# Reading a minibinder's interface with aspartokinase I

A glutamate stands out among the mostly hydrophobic side chains of this binding site, where it forms a salt bridge with an arginine of the starting design. The target is bifunctional aspartokinase I/homoserine dehydrogenase I from Enterobacterales, represented by part of its sequence, and the binder is a minibinder of 67 residues.

Target sequence: MRVLKFGGTSVANAERFLRVADILESNARQGQVATVLSAPAKITNHLVAMIEKTISGQDALPNISDAERIFAELLTGLAAAQPGFPLAQLKTFVDQEFAQIKHVLHGISLLGQCRIASTLR

Starting design: QPPKARIVSARKDPDDPGIVYLVLIINDPGDVPDYIFLVYVFLLRYADFGDDDDEELREEDNELLNQ

Co-folded model of the target and the binder:
């Protein structure tokens, strides 16, 4: 079994993503592969900033929109470069994940409001 | 029959807790771009709230990979 590790910059765009996929495909034809994948650094920074802004009562929408844009651009690039890429199905999963993230951020916001109201008593 | 791919671990980087690593076992080279992208969608689930230890893996994620 081969072990392959790819950093966050390895998937910054569709071209780099497909290079990683080609490497994994080629190795998987020769035997079982274990791969270590990580979220892109920009995505991680946006996720941290969303949470921090929500806790402090700031507007997290710019960070949410930027993270959504990164995934949308990747989807579009992959669909253009890869015949049979299931764009509609994968876009649905992305939208569901961001909907869940927004629900979590809303819950964090409500907890902050409760703490503020309790403090002002 | 063995699954096409299986997520076996999700861990935070001990030096940078904003980074999550996901370990994937690949048995079938078919459709690698498709399920690698889906794994990056799953990284959103683990990247925002994980501990330094292995995250509890969601069985639904592995079911989706192998549809």
């Amino acid at each position: 079994m081969r072990v392959l590790k790819f950093g966050g910059t390895s998937v910054a765009n569709a071209e780099r993503f497909l290079r990683v996929a080609d490497i994994l495909e080629s190795n998987a034809r020769q035997g079982q592969v274990a791969t270590v994948l990580s979220a892109p650094a920009k995505i991680t920074n946006h996720l941290v900033a969303m949470i921090e802004k929500t806790i402090s009562g700031q507007d997290a929408l710019p960070n949410i929109s930027d993270a959504e844009r990164i995934f949308a651009e990747l989807l579009t690039g992959l669909a253009a470069a890869q015949p049979g890429f299931p764009l509609a199905q994968l876009k649905t999963f992305v939208d569901q994940e961001f909907a869940q993230i927004k629900h979590v951020l809303h819950g964090i916001s409500l907890l902050g409001q409760c703490r503020i109201a309790s403090t002002l008593r | 029959q063995p699954p096409k791919a299986r997520i076996v671990s999700a861990r935070k980087d001990p030096d940078d807790p904003g980074i999550v690593y996901l370990v994937l076992i690949i048995n079938d080279p078919g459709d690698v771009p498709d399920y690698i992208f889906l794994v990056y969608v799953f990284l959103l689930r683990y990247a925002d709230f994980g501990d330094d230890d292995d995250e509890e893996l969601r069985e639904e994620d592995n079911e989706l990979l192998n549809q």

The binder's second strand pairs with the target strand running from Val33 to Ser38, while its first helix lies against the target's helices and supplies Arg45, the partner of target Glu97. All structures and effects on binding here come from a prediction model, so they are presumably sensible guesses rather than measurements. Each variant makes one change to the binder and is compared with the running best, initially the starting design.

## 1. Pro29Val

Pro29, in the loop before the binder's first helix, rests against target Glu25, Ala28 and Arg29. What happens with valine here?

The variant is predicted to bind worse and is set aside. It cannot be placed reliably on the target, so its contacts are unknown. Proline restricts the backbone, and that stiffness may help position the loop.

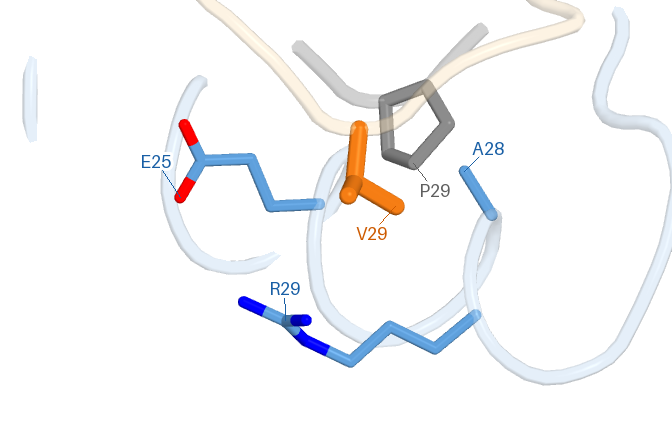
Pro29Val beside target Glu25, Ala28 and Arg29, with the old side chain in gray, the new one in orange and target residues in blue. In every panel, a dashed line is a polar contact in that particular model; a bond that most other predictions lack is treated as absent in the text.

## 2. Tyr40Arg

Tyr40, on the binder's first helix, touches target Val11, Leu37, Pro40 and Phe71. How does arginine fare among these neighbors?

Predicted binding is far weaker, and tyrosine stays. No dependable arrangement of the complex emerges. The change probably removes aromatic packing while forcing a charge into nonpolar surroundings.

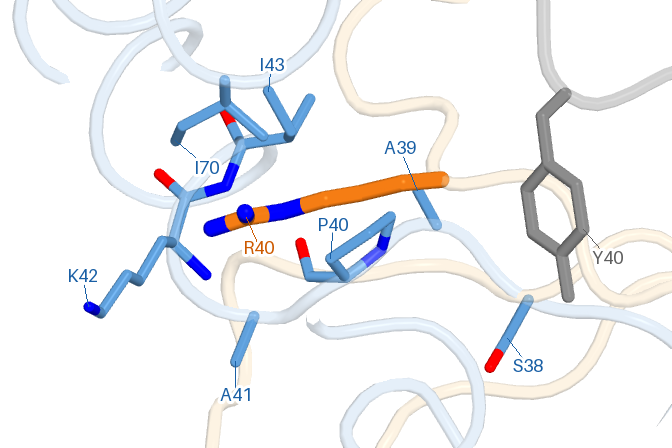
Tyr40Arg, with the variant laid onto the earlier pose, near target Ser38 through Ile43 and Ile70.

## 3. Asp61Phe

Asp61, on the binder's second helix, makes no lasting contact with the target. What does phenylalanine do in its place?

This variant comes out ahead in the prediction and becomes the running best. Phe61 meets target Phe93, and the aromatic pairing plausibly buries more nonpolar surface. That seems to outweigh the contacts that binder Pro33, Phe37 and Phe49 lose with target Leu18, Leu78 and Ile51, respectively.

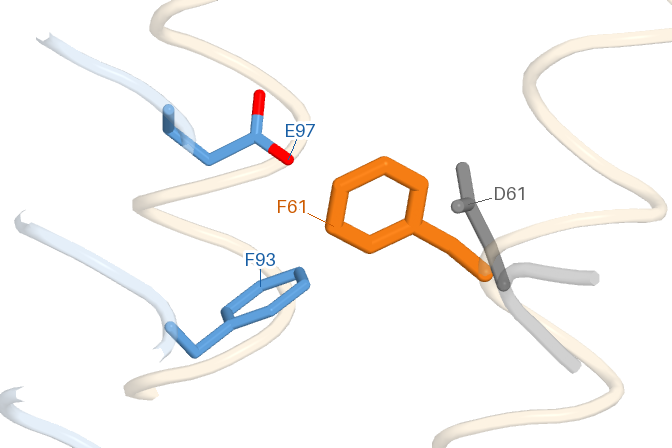
Asp61Phe with target Phe93 and Glu97.

## 4. Asn27His

Asn27, in the loop after the binder's second strand, forms a hydrogen bond with target Gln32. How does histidine compare?

The change is predicted to diminish binding and is dropped. His27 keeps the hydrogen bond and also lies against target Gln32, so the contacts do not explain the loss.

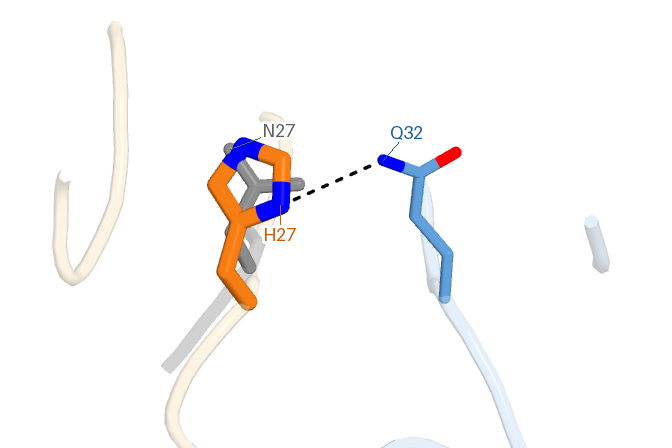
Asn27His next to target Gln32.

## 5. Gly18Thr

The backbone of Gly18, in a binder loop, makes a hydrogen bond to target Thr44. Does adding a threonine side chain matter?

Predicted binding is about the same, and the running best keeps glycine. Thr18 preserves the backbone bond and adds packing against target Thr44, which apparently contributes little.

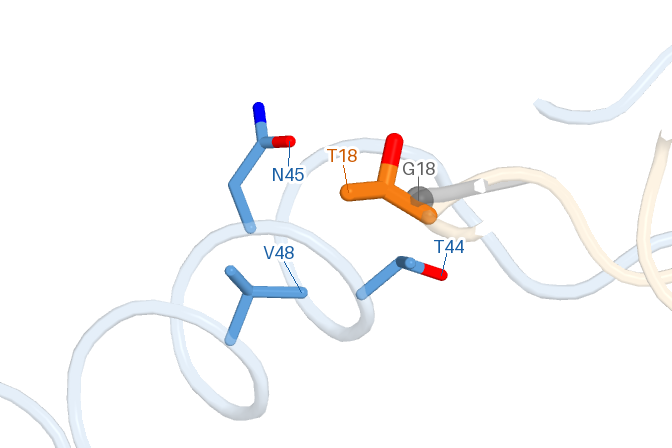
Gly18Thr with target Thr44, Asn45 and Val48.

## 6. Phe37Trp

Phe37 reaches from the binder's first helix into a pocket lined by target Phe17, Phe71, Leu74, Leu75, Leu90 and Val94. What follows from a larger aromatic group?

Tryptophan is predicted to be severely damaging and is not kept. The binder's placement becomes uncertain. Since both residues are hydrophobic, shape is the likely problem: a pocket that fits phenylalanine may have no room for fused rings.

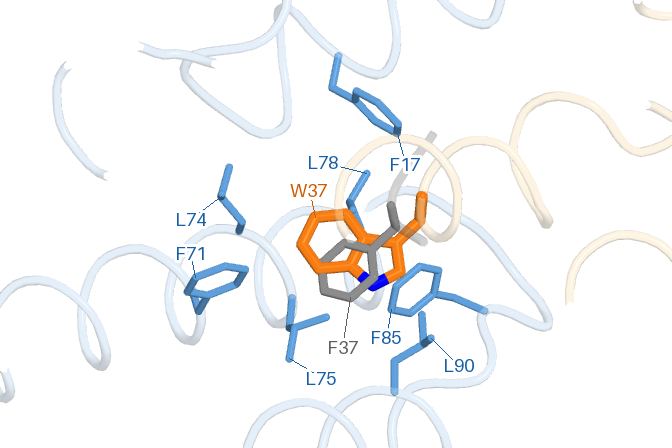
Phe37Trp among target Phe17, Phe71, Leu74, Leu75, Leu78, Phe85 and Leu90.

## 7. Phe61Met

Binder Phe61 lies against target Phe93. How does methionine, also nonpolar but more flexible, perform there?

It comes out behind in the prediction, so phenylalanine remains. Met61 has no consistent contact with the target, just as the original aspartate had none. Together, these residues suggest that the benefit comes from the ring's packing, beyond any effect of removing a charge.

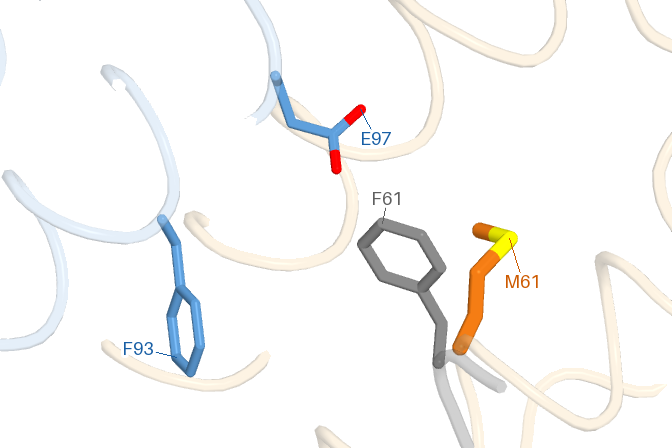
Phe61Met with target Phe93 and Glu97.

## 8. Leu24Tyr

Binder Leu24, in the second strand, touches target Thr35 and shares a backbone hydrogen bond with it. What is the effect of tyrosine?

Predicted binding is weaker, and leucine is retained. Tyr24 keeps both interactions, but binder Ile36 gains contact with target Val20 while binder Tyr40 loses target Phe17. The bulkier ring may nudge the binder's first helix out of its preferred position.

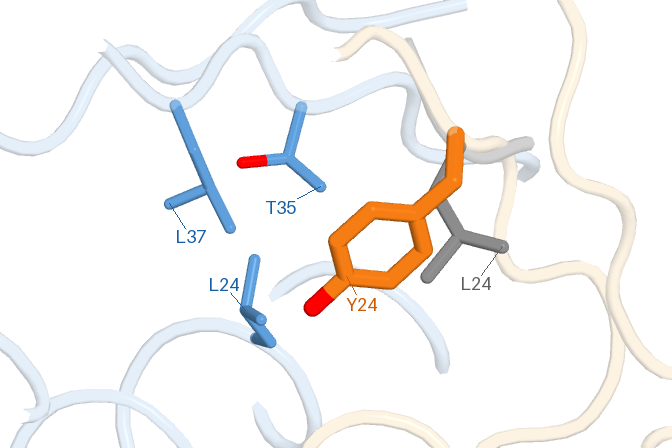
Binder Leu24Tyr near target Leu24, Thr35 and Leu37.

## 9. Ile25Tyr

Next along the binder strand, Ile25 contacts target Gln32 and Ala34. How does tyrosine fare at this position?

The variant is predicted to bind worse and is discarded. Tyr25 still reaches target Gln32 but loses Ala34, although binder Phe37 regains target Leu78. Isoleucine's compact, branched shape probably fits more closely against the target strand.

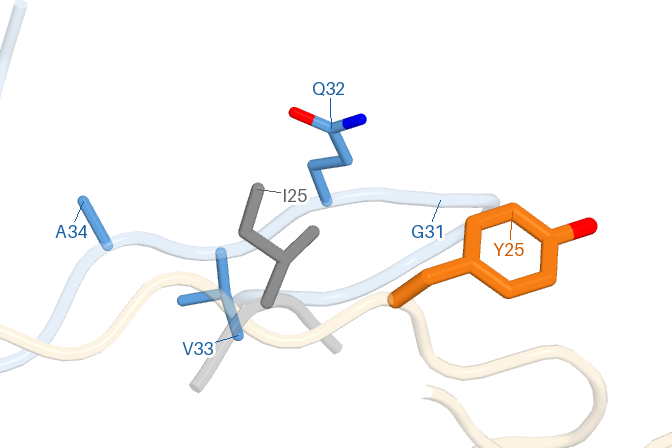
Ile25Tyr alongside target Gly31, Gln32, Val33 and Ala34.

## 10. Val32Arg

Val32, early in the binder's first helix, sits against target Ala21 and Glu25. What does a positive charge do near that glutamate?

Arginine is predicted to diminish binding, so valine stays. Arg32 finds no stable partner, and the binder shifts. Its Pro33 trades target Ala21 for Phe85, its Ile36 loses target Leu24, and its Leu44 gains target Ile43; the bond from binder Gly18 to target Thr44 also disappears. A long, charged side chain seems to fit poorly between these helices.

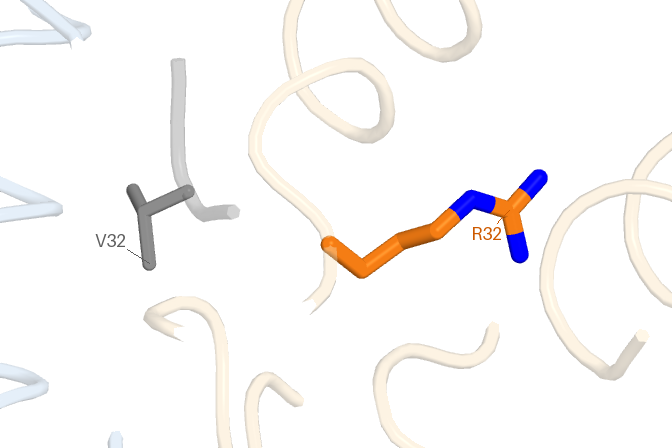
Val32Arg, with the old binder laid onto the new pose and no target residue near enough to draw.

## 11. Ile26Leu

Ile26, in the binder's second strand, touches target Leu24 and pairs its backbone with target Val33. Does a switch to its isomer matter?

Leucine comes out behind in the prediction and is not adopted. Both local interactions persist, but the backbone hydrogen bond between binder Val20 and target Ala39 is lost. Isoleucine favors strand geometry more than leucine does, which may help keep the pairing aligned.

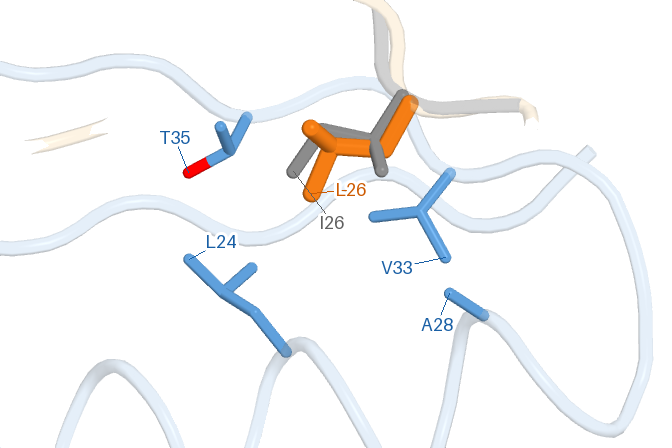
Ile26Leu with target Leu24, Ala28, Val33 and Thr35.

## 12. Val32Asp

Binder Val32 still rests on target Ala21 and Glu25. What happens with a short, negatively charged residue?

The variant is predicted to bind far worse and is rejected. It has no trustworthy placement on the target. Burying a charge is probably costly here, as arginine suggests, and aspartate may add repulsion from target Glu25.

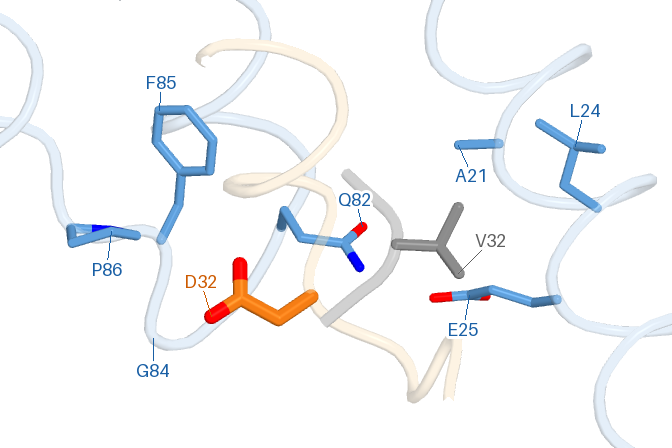
Val32Asp, with the variant laid onto the earlier pose, near target residues including Ala21, Leu24, Glu25 and Phe85.

## 13. Val32Leu

How does leucine compare with binder Val32 in the same spot against target Ala21 and Glu25?

It is predicted to be tolerated, with no clear gain, so the running best keeps valine. Leu32 holds both contacts and adds target Leu24, while binder Phe37 regains target Leu78. However, binder Pro33 loses target Ala21, and binder Val41 and Phe61 lose target Phe93. The position seems to accept a larger nonpolar residue, with gains and losses roughly canceling.

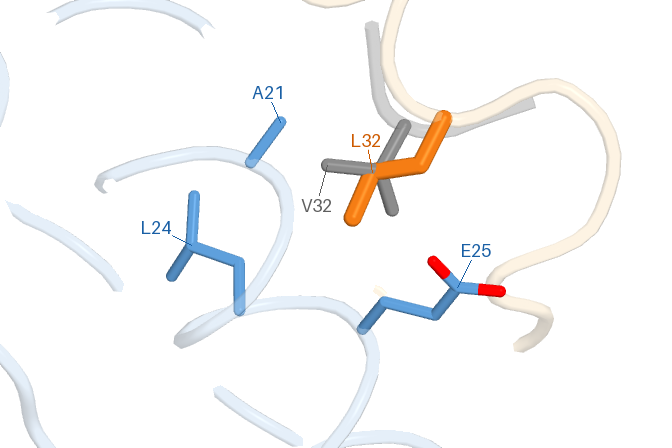
Val32Leu against target Ala21, Leu24 and Glu25.

## 14. Asp34Arg

Asp34, on the binder's first helix, touches Pro86 in a target loop. What does reversing its charge do?

The change is predicted to boost binding and joins Phe61 in the running best. Arg34 still touches target Pro86. Binder Pro33 and Val39 gain target Phe85 and Leu37, respectively, while binder Gly18 loses its bond to target Thr44. No new salt bridge appears, so arginine's longer hydrocarbon stem may simply suit this nonpolar edge better than aspartate does.

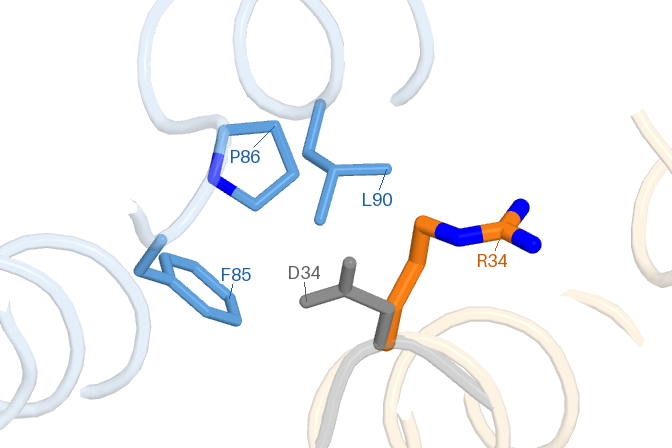
Asp34Arg with target Phe85, Pro86 and Leu90.

## 15. Gln67His

Gln67, at the binder's C-terminus, only grazes target Gln89. What difference does histidine make?

The prediction is essentially unchanged, and glutamine stays. His67 has no persistent target contact, though the bond between binder Gly18 and target Thr44 returns. The end of the chain probably contributes little to the interface.

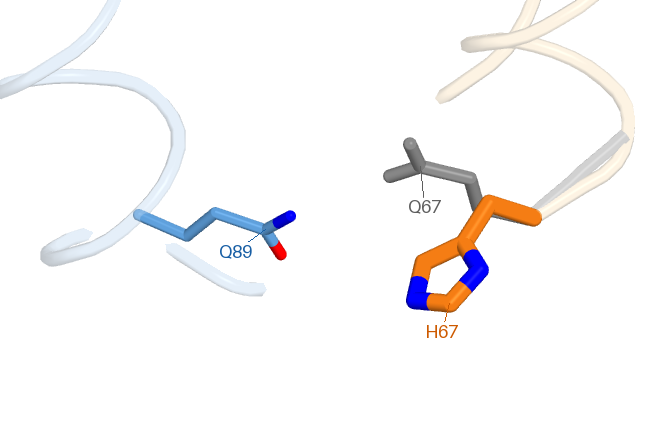
Gln67His near target Gln89.

## 16. Tyr21Glu

Tyr21, in the binder's second strand, lies across target Val36 and Ser38. What happens when an acidic side chain replaces the ring?

Predicted binding holds about level, and the change is not carried forward. Glu21 touches the same residues, while binder Val32 loses a contact with target Leu24. The aromatic ring appears dispensable here.

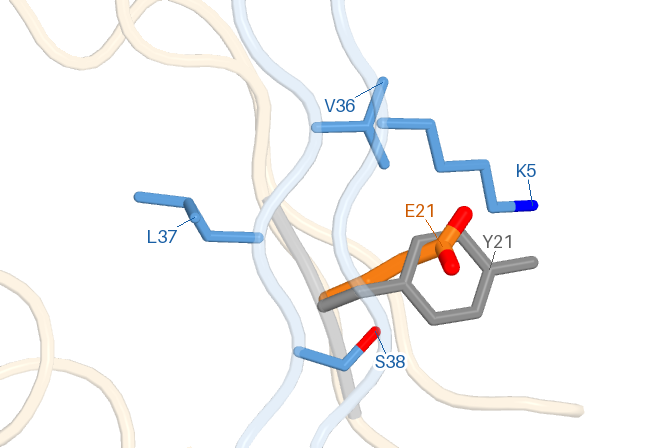
Tyr21Glu with target Lys5, Val36, Leu37 and Ser38.

## 17. Asp48Leu

Asp48, late in the binder's first helix, contacts target Leu47 and Ile51. How does a nonpolar residue of similar size fare?

Leucine is predicted to be advantageous and enters the running best. Leu48 nestles against target Leu47, Met50 and Ile101. Binder Val41, Ala47 and Phe49 gain target Phe71, Leu47 and Leu105, respectively, though binder Val20 loses its backbone bond to target Ala39. Leucine likely extends the hydrophobic interface without the cost of stripping water from a carboxylate.

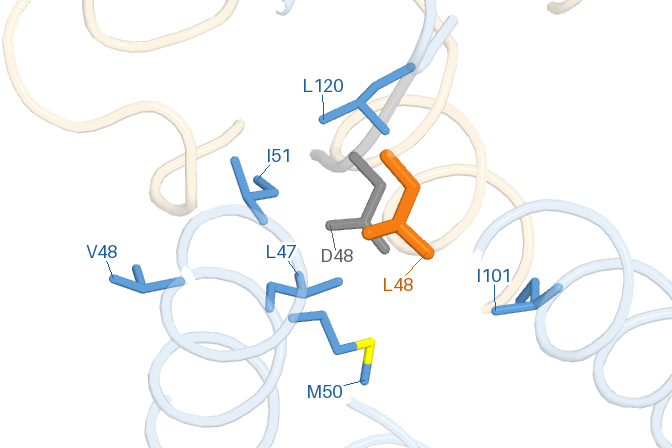
Asp48Leu among target Leu47, Val48, Met50, Ile51, Ile101 and Leu120.

## 18. Arg34Phe

Binder Arg34 rests against target Pro86. What comes of exchanging its charge for an aromatic ring?

The two designs are roughly tied in the prediction, so arginine remains. Phe34 touches target Pro86 and Leu90, while binder Leu38 loses target Leu90 and binder Phe49 loses target Leu120. The tie suggests that the earlier gain here owes more to replacing aspartate than to adding positive charge.

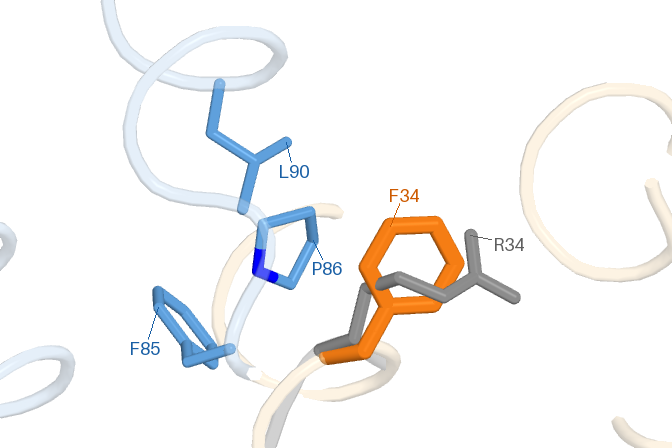
Arg34Phe with target Phe85, Pro86 and Leu90.

## 19. Asp51Gln

Asp51, in the loop after the binder's first helix, makes only glancing contact with target Arg121. Does removing its charge matter?

Glutamine is predicted to be tolerated but brings no clear benefit, and aspartate stays. Gln51 likewise just brushes target Arg121, and binder Tyr40 gains target Leu74. Any attraction between the original charges seems unimportant.

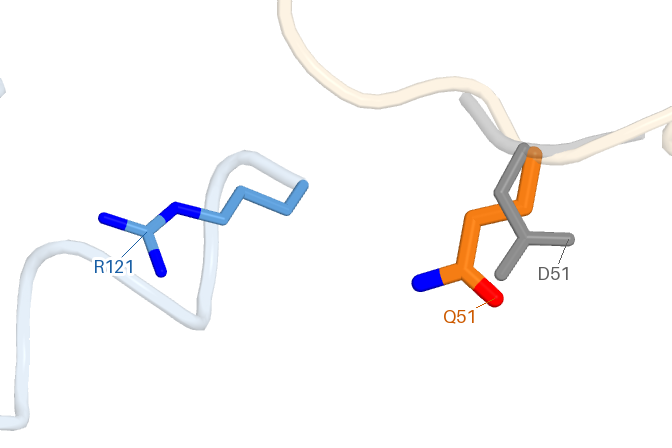
Asp51Gln near target Arg121.

## What the target asks of a binder

The best design overall carries Asp34Arg, Asp48Leu and Asp61Phe. It is predicted to bind far better than the start, with a confidently modelled interface.

Final design: QPPKARIVSARKDPDDPGIVYLVLIINDPGDVPRYIFLVYVFLLRYALFGDDDDEELREEFNELLNQ

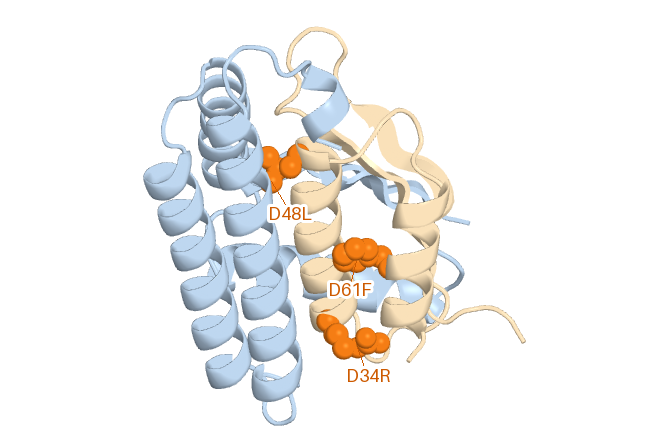
The final complex, with the target in pale blue, the binder in pale orange and the side chains that differ from the start as orange spheres.

The predictions favor a binder that pairs a strand with the target and covers the adjoining hydrophobic surface with a helix. Binder Leu22, Leu24 and Ile26 make backbone bonds to target Leu37, Thr35 and Val33. Side chains matter along this strand too: binder Leu24, Ile25 and Ile26 are each preferred to the replacement tried, as are Asn27 and Pro29 in the following loop.

On the binder's first helix, the predictions favor phenylalanine at 37 and tyrosine at 40, both against target Phe71, with valine or leucine at 32 and leucine at 48. Position 34 takes arginine or phenylalanine. On the second helix, phenylalanine at 61 covers target Phe93. The salt bridge from binder Arg45 to target Glu97 persists, but no variant tests it, and binder positions 18, 21, 51 and 67 tolerate the changes tried.

The predictions argue most strongly against tryptophan at binder position 37, arginine at 40 and aspartate at 32. They also disfavor arginine at 32, tyrosine at 24 or 25, methionine at 61, and aspartate at 34, 48 or 61, where the nearby target surface is largely nonpolar.